# Side-chain replacements in a minibinder against a hemerythrin domain protein

The target is a hemerythrin HHE cation binding domain-containing protein from Oxalobacteraceae.

Target sequence: MASIHHPNARRPRDAFAESPIKTLRRDHDLIRKLADKYLNGHSLDVRRQAAIQLVQAIHTHSRLEEAVFYPGVRKIEPNLVAHFEEEHLNVDDMLAALQGMHIDERRADMLMRDMIQSTLAHIREEEEELFPMLELAQLDLSAVALEMQVFEANLVHMQAQFGKLGVRH

Starting binder: RKKKSAAEIAEEFADILSEYFPISDDFDKLLSDMAEALEKNEGSFEGYKEVKKRARSYYRKHGLSETDFQLFKMFVWQMFVFIVRR

The two are predicted to dock like this:
């Protein structure tokens, strides 16, 4: 523990940690934005870049939820969390199948649209069903918030390292 | 354009992964076996499923946390993407 830490007695310790729900809503907003960019893109280049970014954003977001968020809130609604984990399995399979397809193929576009529909429906269920139950339960999520920040930082750093491998060819 | 082999990709991924996890004596073999499985299956979805299974077995063998497994799953995903796209 930092010996130089001087706690502000009037400031909650988790005041700087973004709430888990706010973190997930930010990820959801990015996913919605990228999905819209794919669906409304007028050129192959725009659609290709949106698809690459969208697939990666969904995959990393799902890892954060499965590693930290879902375990941290499972006791509140274990059956609902299990349902969301099953939806992740289905979306993960679609993401993997897309990797083997050329993006300008009709079957890739059809699968992209199916994946987007499933992901957006999943996100909507989380926001409309799970998040309100967490607020109602007044669950202290401060430890979850900190753990999510650490995990997300690791994912972002790892993605940057992988990006260097792809660029250097 | 020169295409990296699955073995070259596995070695580069091992270097990156060592910064995030404890690495055991059988780690390089794991990554080589996974890259070989993906190459033999030409980067198919079935190859990815095989690689995920090997990753789960490795983490069970070494008693690593679910958090570590999810980070390792990201590595597996990226290796799959690189092999498919090389």
């Amino acid at each position: 523990m930092a010996s130089i830490h001087h706690p502000n007695a009037r400031r909650p310790r988790d005041a700087f940690a973004e709430s888990p729900i706010k973190t997930l809503r930010r990820d959801h907003d990015l996913i919605r934005k990228l999905a819209d960019k794919y669906l409304n893109g007028h050129s192959l280049d725009v659609r290709r870049q949106a698809a690459i970014q969208l697939v990666q954003a969904i995959h990393t977001h799902s890892r954060l939820e499965e590693a930290v968020f879902y375990p941290g809130v499972r006791k509140i609604e274990p059956n609902l969390v299990a349902h969301f984990e099953e939806e992740h399995l289905n979306v993960d399979d679609m993401l993997a199948a897309l990797q083997g397809m050329h993006i300008d193929e009709r079957r890739a576009d059809m699968l992209m649209r199916d994946m987007i529909q499933s992901t957006l429906a999943h996100i909507r269920e989380e926001e409309e069903e799970l998040f309100p139950m967490l607020e109602l339960a007044q669950l202290d999520l401060s430890a979850v918030a900190l753990e999510m920040q650490v995990f997300e930082a690791n994912l972002v750093h790892m993605q940057a390292q992988f990006g260097k491998l792809g660029v250097r060819h | 354009r020169k295409k990296k082999s699955a073995a070259e990709i596995a070695e580069e991924f091992a270097d990156i992964l060592s910064e995030y996890f404890p690495i055991s004596d059988d780690f390089d073999k794991l990554l080589s076996d996974m890259a070989e499985a993906l190459e033999k299956n030409e980067g198919s979805f079935e190859g990815y499923k095989e690689v995920k299974k090997r990753a789960r077995s490795y983490y069970r063998k070494h008693g690593l946390s679910e958090t570590d497994f999810q980070l390792f799953k990201m590595f597996v995903w990226q290796m799959f993407v690189f092999i498919v796209r090389r």

All structures and outcomes here are computed predictions, not measurements.

## Step 1: lysine 52 to arginine

Binder Lys52, in helix 3, has no lasting contact with the target. With arginine there, predicted binding is stronger, and this design becomes the parent for further replacements. Arg52 forms a salt bridge with target Asp93, probably because its longer side chain reaches the carboxylate more easily.

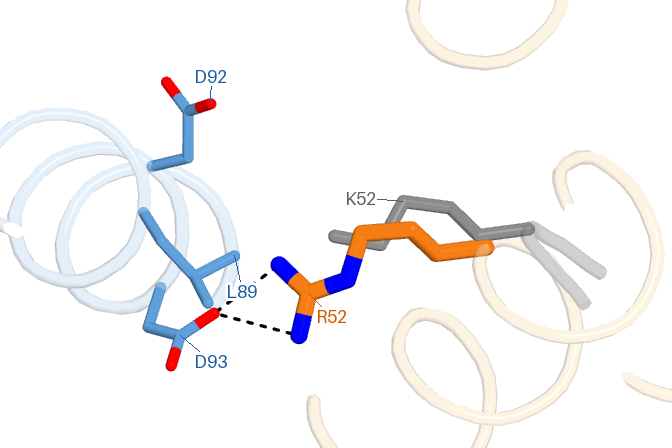
Lysine 52 (gray) to arginine (orange), with target Leu89, Asp92 and Asp93 (blue). The close-ups each come from a single predicted structure, whose polar contacts are dashed; some don't hold up in repeat predictions, and the text doesn't count them.

## Step 2: tyrosine 48 to lysine, methionine 74 to arginine

Binder Tyr48 (helix 3) rests on target Ala96, and binder Met74 (helix 4) on target His59, Thr60 and Leu155. Predicted affinity falls sharply, so the parent stays. Lys48 still touches Ala96, while Arg74 hydrogen-bonds to His59 and keeps Leu155 but loses Thr60. Partly burying new charges may cost more than the hydrogen bond returns.

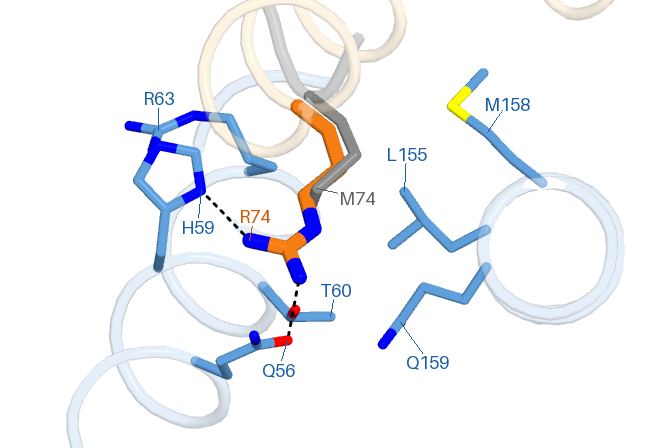
Methionine 74 to arginine, with target His59, Thr60 and Leu155.

## Step 3: tyrosine 20 to phenylalanine, phenylalanine 45 to leucine, tryptophan 77 to phenylalanine

Binder Tyr20 (helix 1) hydrogen-bonds to target His157 and the Met158 backbone. Binder Phe45 (helix 3) touches target Asp93, Ala96 and Ala97, and binder Trp77 (helix 4) lies against target Val55, His59, Leu95, Ala96 and Gln99.

Together the replacements are predicted to boost binding, and all are carried forward. Phe20 packs against the same partners without those hydrogen bonds, Leu45 keeps only Asp93, and Phe77 covers tryptophan's whole patch. Binder Glu19 gains a hydrogen bond to target His157, and binder Lys49 a salt bridge to target Asp93. Smaller side chains may let the helices settle better.

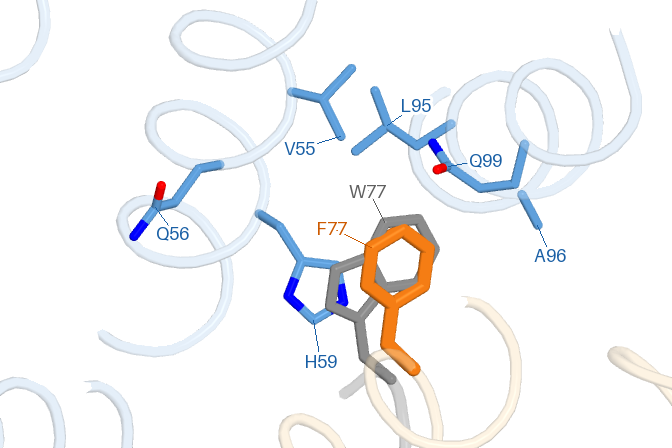
Tryptophan 77 to phenylalanine, with target Val55, His59 and Leu95.

## Step 4: lysine 2 to glutamate

Binder Lys2 sits in a loop, off the interface. Predicted binding is essentially unchanged, and the parent is kept. Glu2 finds no partner either, which likely explains why reversing the charge matters so little.

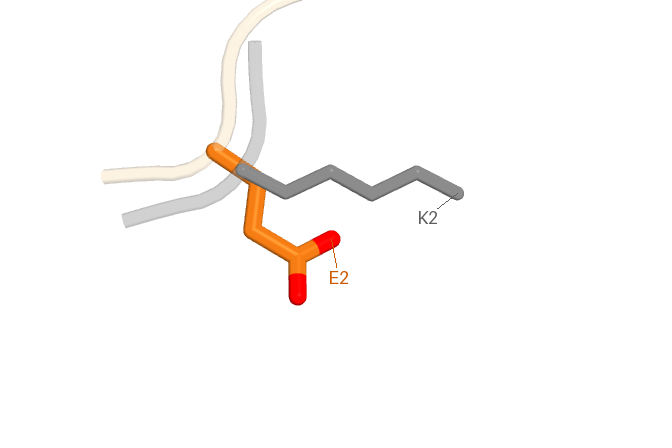
Lysine 2 to glutamate, with no target residue near enough to draw.

## Step 5: lysine 49 to glutamate

Binder Lys49, in helix 3, pairs with target Asp93. The modelled interaction gets weaker, and lysine stays. Glu49 puts a negative charge beside Asp93, presumably turning attraction into repulsion, and binder Leu45 loses its contact there too.

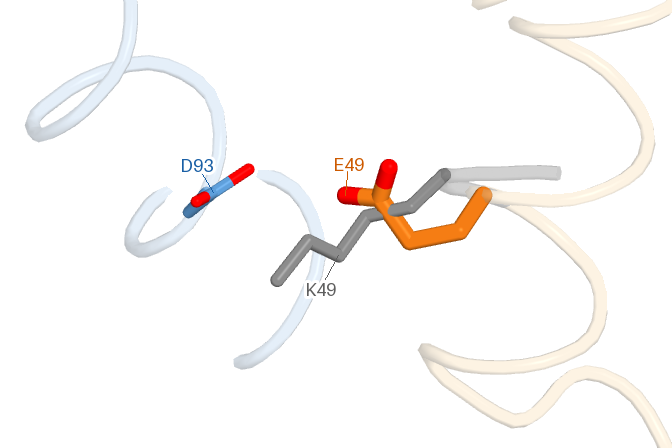
Lysine 49 to glutamate, with target Asp93.

## Step 6: glutamate 19 to alanine, phenylalanine 20 to tyrosine, phenylalanine 77 to leucine

Binder Glu19 and Phe20 both meet target His157, while binder Phe77 covers the target's Val55/Leu95 patch. By the model, the variant is much less likely to bind, and it is dropped. Ala19 loses contact, Tyr20 regains its earlier hydrogen bonds, and Leu77 reaches only target His59. An underfilled patch is a plausible cause, though not an isolated one.

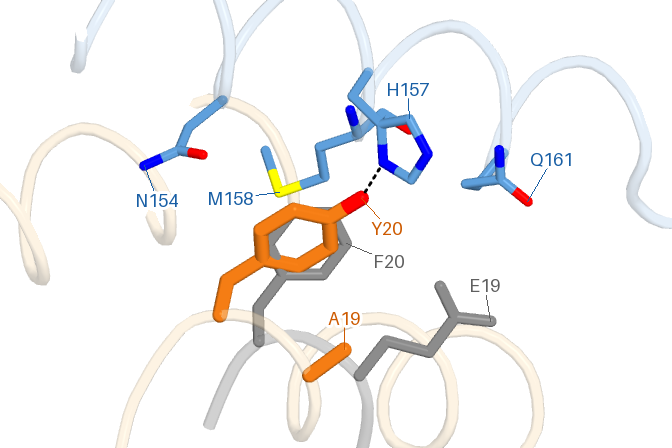
Phenylalanine 20 to tyrosine and glutamate 19 to alanine, with target His157 and Met158.

## Step 7: phenylalanine 77 to histidine, valine 81 to tryptophan

Binder Phe77 occupies that same patch, and Val81, a helical turn away, touches target Gln99. Predicted binding is far weaker, so neither replacement is kept. His77 hydrogen-bonds to target His59 but loses the rest of the patch, while Trp81 adds bulk without new partners. A small polar ring probably suits this largely nonpolar surface poorly.

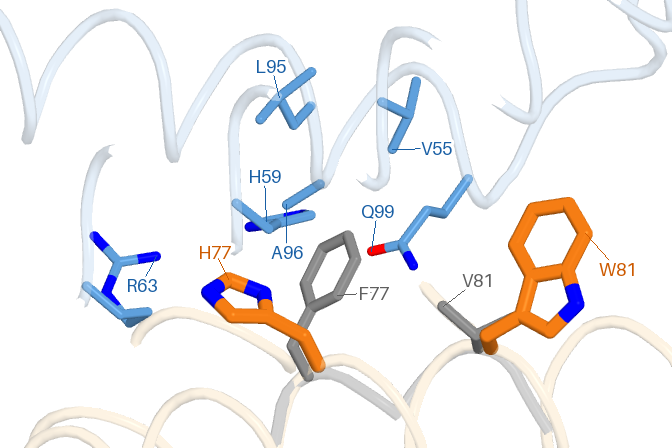
Phenylalanine 77 to histidine and valine 81 to tryptophan, with target His59 and Gln99.

## Step 8: phenylalanine 13 to tryptophan, phenylalanine 75 to aspartate, valine 81 to asparagine

Binder Phe13 (helix 1) and Phe75 (helix 4) share target Phe162 and reach target Leu165 and Met158, respectively. Binder Val81 touches target Gln99. Predicted affinity falls steeply, and the parent stands. Trp13 and Asp75 keep only Phe162, while Asn81 remains on Gln99. A carboxylate against this hydrophobic surface is a likely contributor.

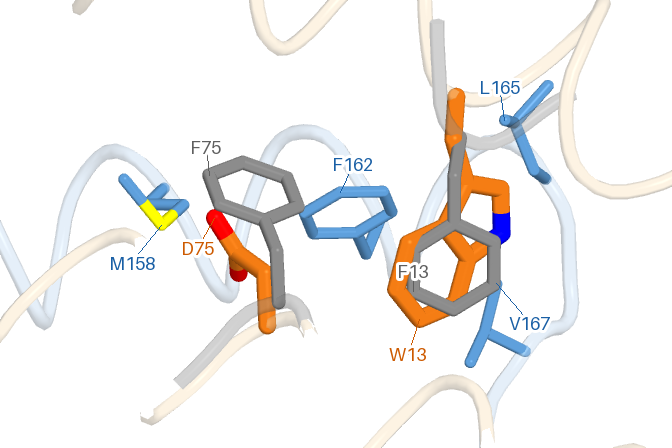
Phenylalanine 13 to tryptophan and phenylalanine 75 to aspartate, with target Met158, Phe162 and Leu165.

## Step 9: glutamate 19 to glutamine, arginine 85 to valine

Binder Glu19 hydrogen-bonds to target His157, and binder Arg85 (helix 4) leans on target Gln99. The pair is predicted to diminish binding greatly and is discarded. Gln19 switches its hydrogen bond to target Gln161, and Val85 hardly reaches Gln99. These modest shifts do not explain so large a loss.

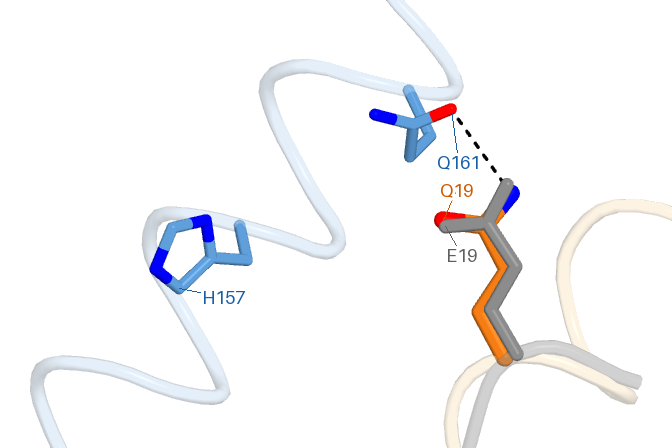
Glutamate 19 to glutamine, with target His157 and Gln161.

## Step 10: phenylalanine 20 to methionine, glutamate 66 to valine, arginine 85 to asparagine

Binder Phe20 contacts target His157 and Met158, binder Glu66 (helix 4) lies near the target's own Glu66, and binder Arg85 meets target Gln99. Predicted affinity holds about level, leaving the parent in place. Met20 keeps the same partners, and Val66 exchanges a like-charge neighbor for target Ala67. However, Asn85 only grazes Gln99, and binder Glu19 loses its hydrogen bond. Gains and losses may cancel.

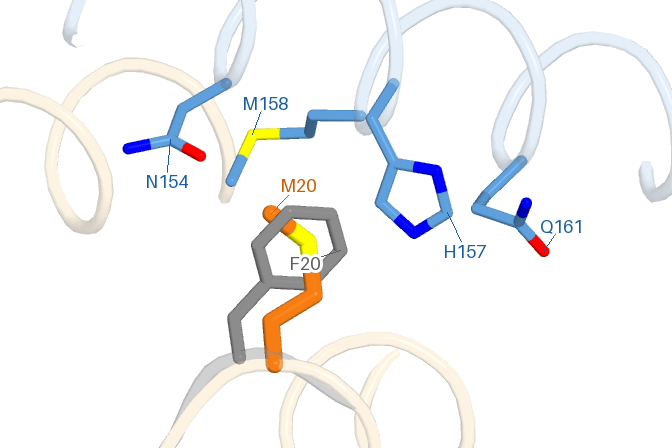
Phenylalanine 20 to methionine, with target His157 and Met158.

## Step 11: arginine 52 to isoleucine, phenylalanine 77 to threonine, arginine 85 to glutamine

Binder Arg52, Phe77 and Arg85 engage the target's Asp93, Val55/Leu95 patch and Gln99, respectively. The modelled interaction gets much weaker, and the variant is set aside. The binder docks differently, with Ile52 and Gln85 out of contact and Thr77 just brushing target Gln159. Losing both salt bridge and ring may unseat the original arrangement.

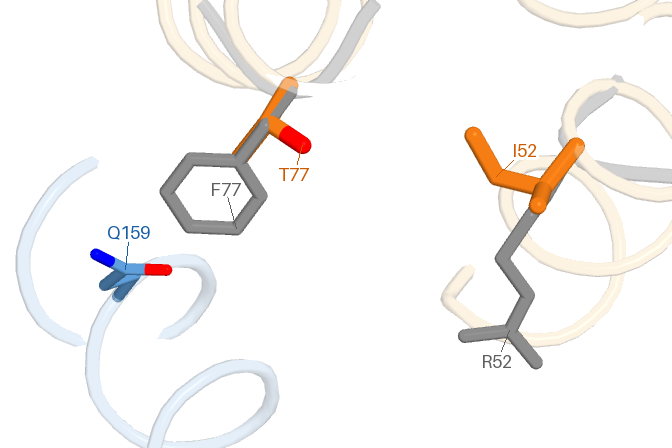
Phenylalanine 77 to threonine and arginine 52 to isoleucine, with target Gln159 and the parent overlaid on the new pose.

## Step 12: arginine 52 to threonine, phenylalanine 80 to leucine

Binder Arg52 pairs with target Asp93, and binder Phe80 (helix 4) covers target Ala96 and Gln99. Predicted binding is much weaker, so the parent remains. Thr52 loses the salt bridge, and binder Lys73 loses another with target Glu66. Leu80 keeps both partners but offers less surface, which may compound the electrostatic losses.

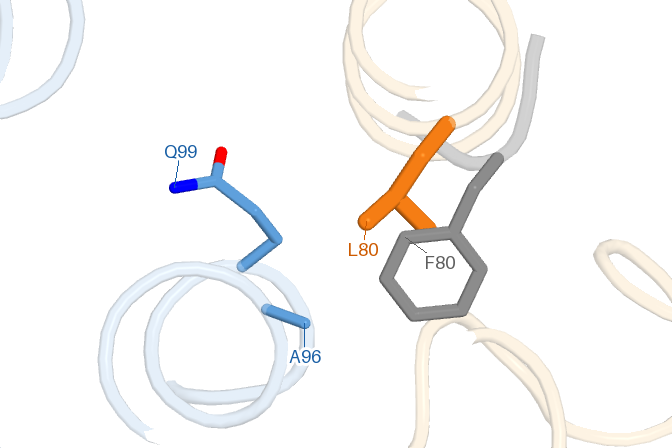
Phenylalanine 80 to leucine, with target Ala96 and Gln99.

## Step 13: glutamate 12 to glutamine, lysine 49 to asparagine

Binder Glu12 (helix 1) touches target Leu165, while binder Lys49 bridges to target Asp93. The model makes this variant less likely to bind, and it is not retained. Gln12 preserves its contact but Asn49 has none, which, as in step 5, points to the lost salt bridge.

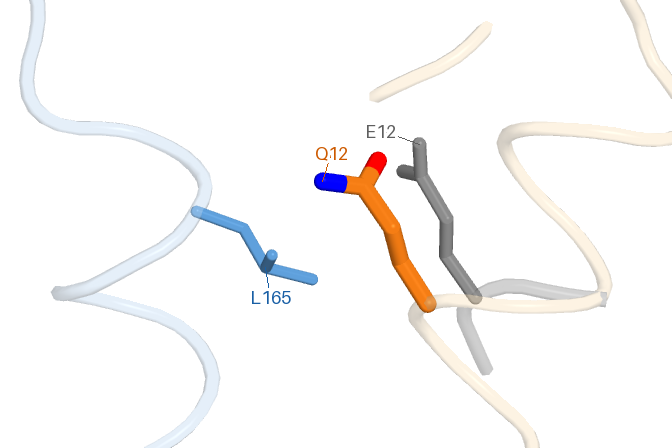
Glutamate 12 to glutamine, with target Leu165.

## Step 14: arginine 52 to serine, leucine 71 to tyrosine, phenylalanine 82 to histidine

Binder Arg52 pairs with target Asp93. In the binder's helix 4, Leu71 touches target Phe151, Asn154 and Met158, and Phe82 touches target Leu165. Predicted binding is about the same, and the parent is unchanged. Ser52 loses the salt bridge and His82 keeps Leu165. Tyr71 adds target Leu155 and a hydrogen bond to Asn154, possibly offsetting that loss.

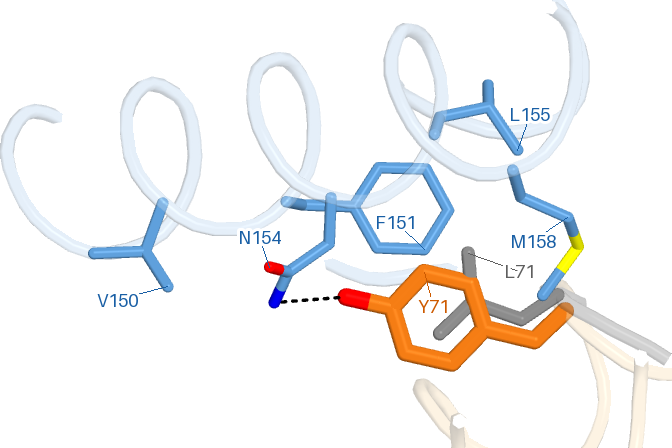
Leucine 71 to tyrosine, with target Phe151, Asn154, Leu155 and Met158.

## Step 15: leucine 71 to phenylalanine, phenylalanine 82 to valine

Binder Leu71 again starts against target Phe151, Asn154 and Met158, and binder Phe82 against target Leu165. Predicted affinity rises, and both replacements are kept. Phe71 additionally reaches target Ile4 and Leu155, whereas Val82 scarcely meets Leu165. Binder Phe20 gains a backbone hydrogen bond with target His5, and binder Phe21 settles on target Ala2 and Ser3. The new ring may help recruit the target's N-terminus, although neither replacement is tested alone.

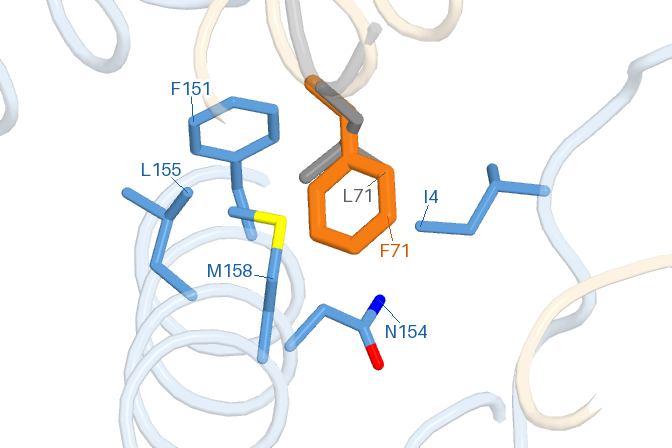
Leucine 71 to phenylalanine, with target Ile4, Phe151 and Leu155.

## The resulting design

The best design combines steps 1, 3 and 15. Its interface is confidently modelled, and its predicted binding is far stronger than the starting binder's.

Final binder: RKKKSAAEIAEEFADILSEFFPISDDFDKLLSDMAEALEKNEGSLEGYKEVRKRARSYYRKHGLSETDFQFFKMFVFQMFVVIVRR

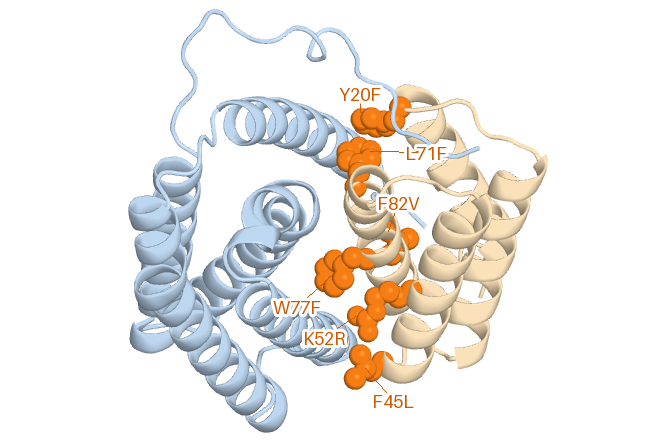
The final complex, with the target pale blue, the binder pale orange and replaced side chains as orange spheres.

## What this target wants from a binder

The predictions favor a hydrophobic face on binder helix 4: phenylalanine at 77 for the target's Val55/Leu95 patch, an aromatic ring at 71 for target Phe151 and Leu155, and binder Met74, Phe75 and Phe80 alongside. They also favor a nonpolar side chain at binder position 20, against target His157 and Met158. Most of this evidence comes from combined replacements.

Single replacements support binder Lys49 and Arg52 opposite target Asp93, although packing elsewhere may compensate for losing Arg52. The predictions argue against an acid near Asp93, charges at binder positions 74 and 75, and smaller or polar side chains in place of Phe77.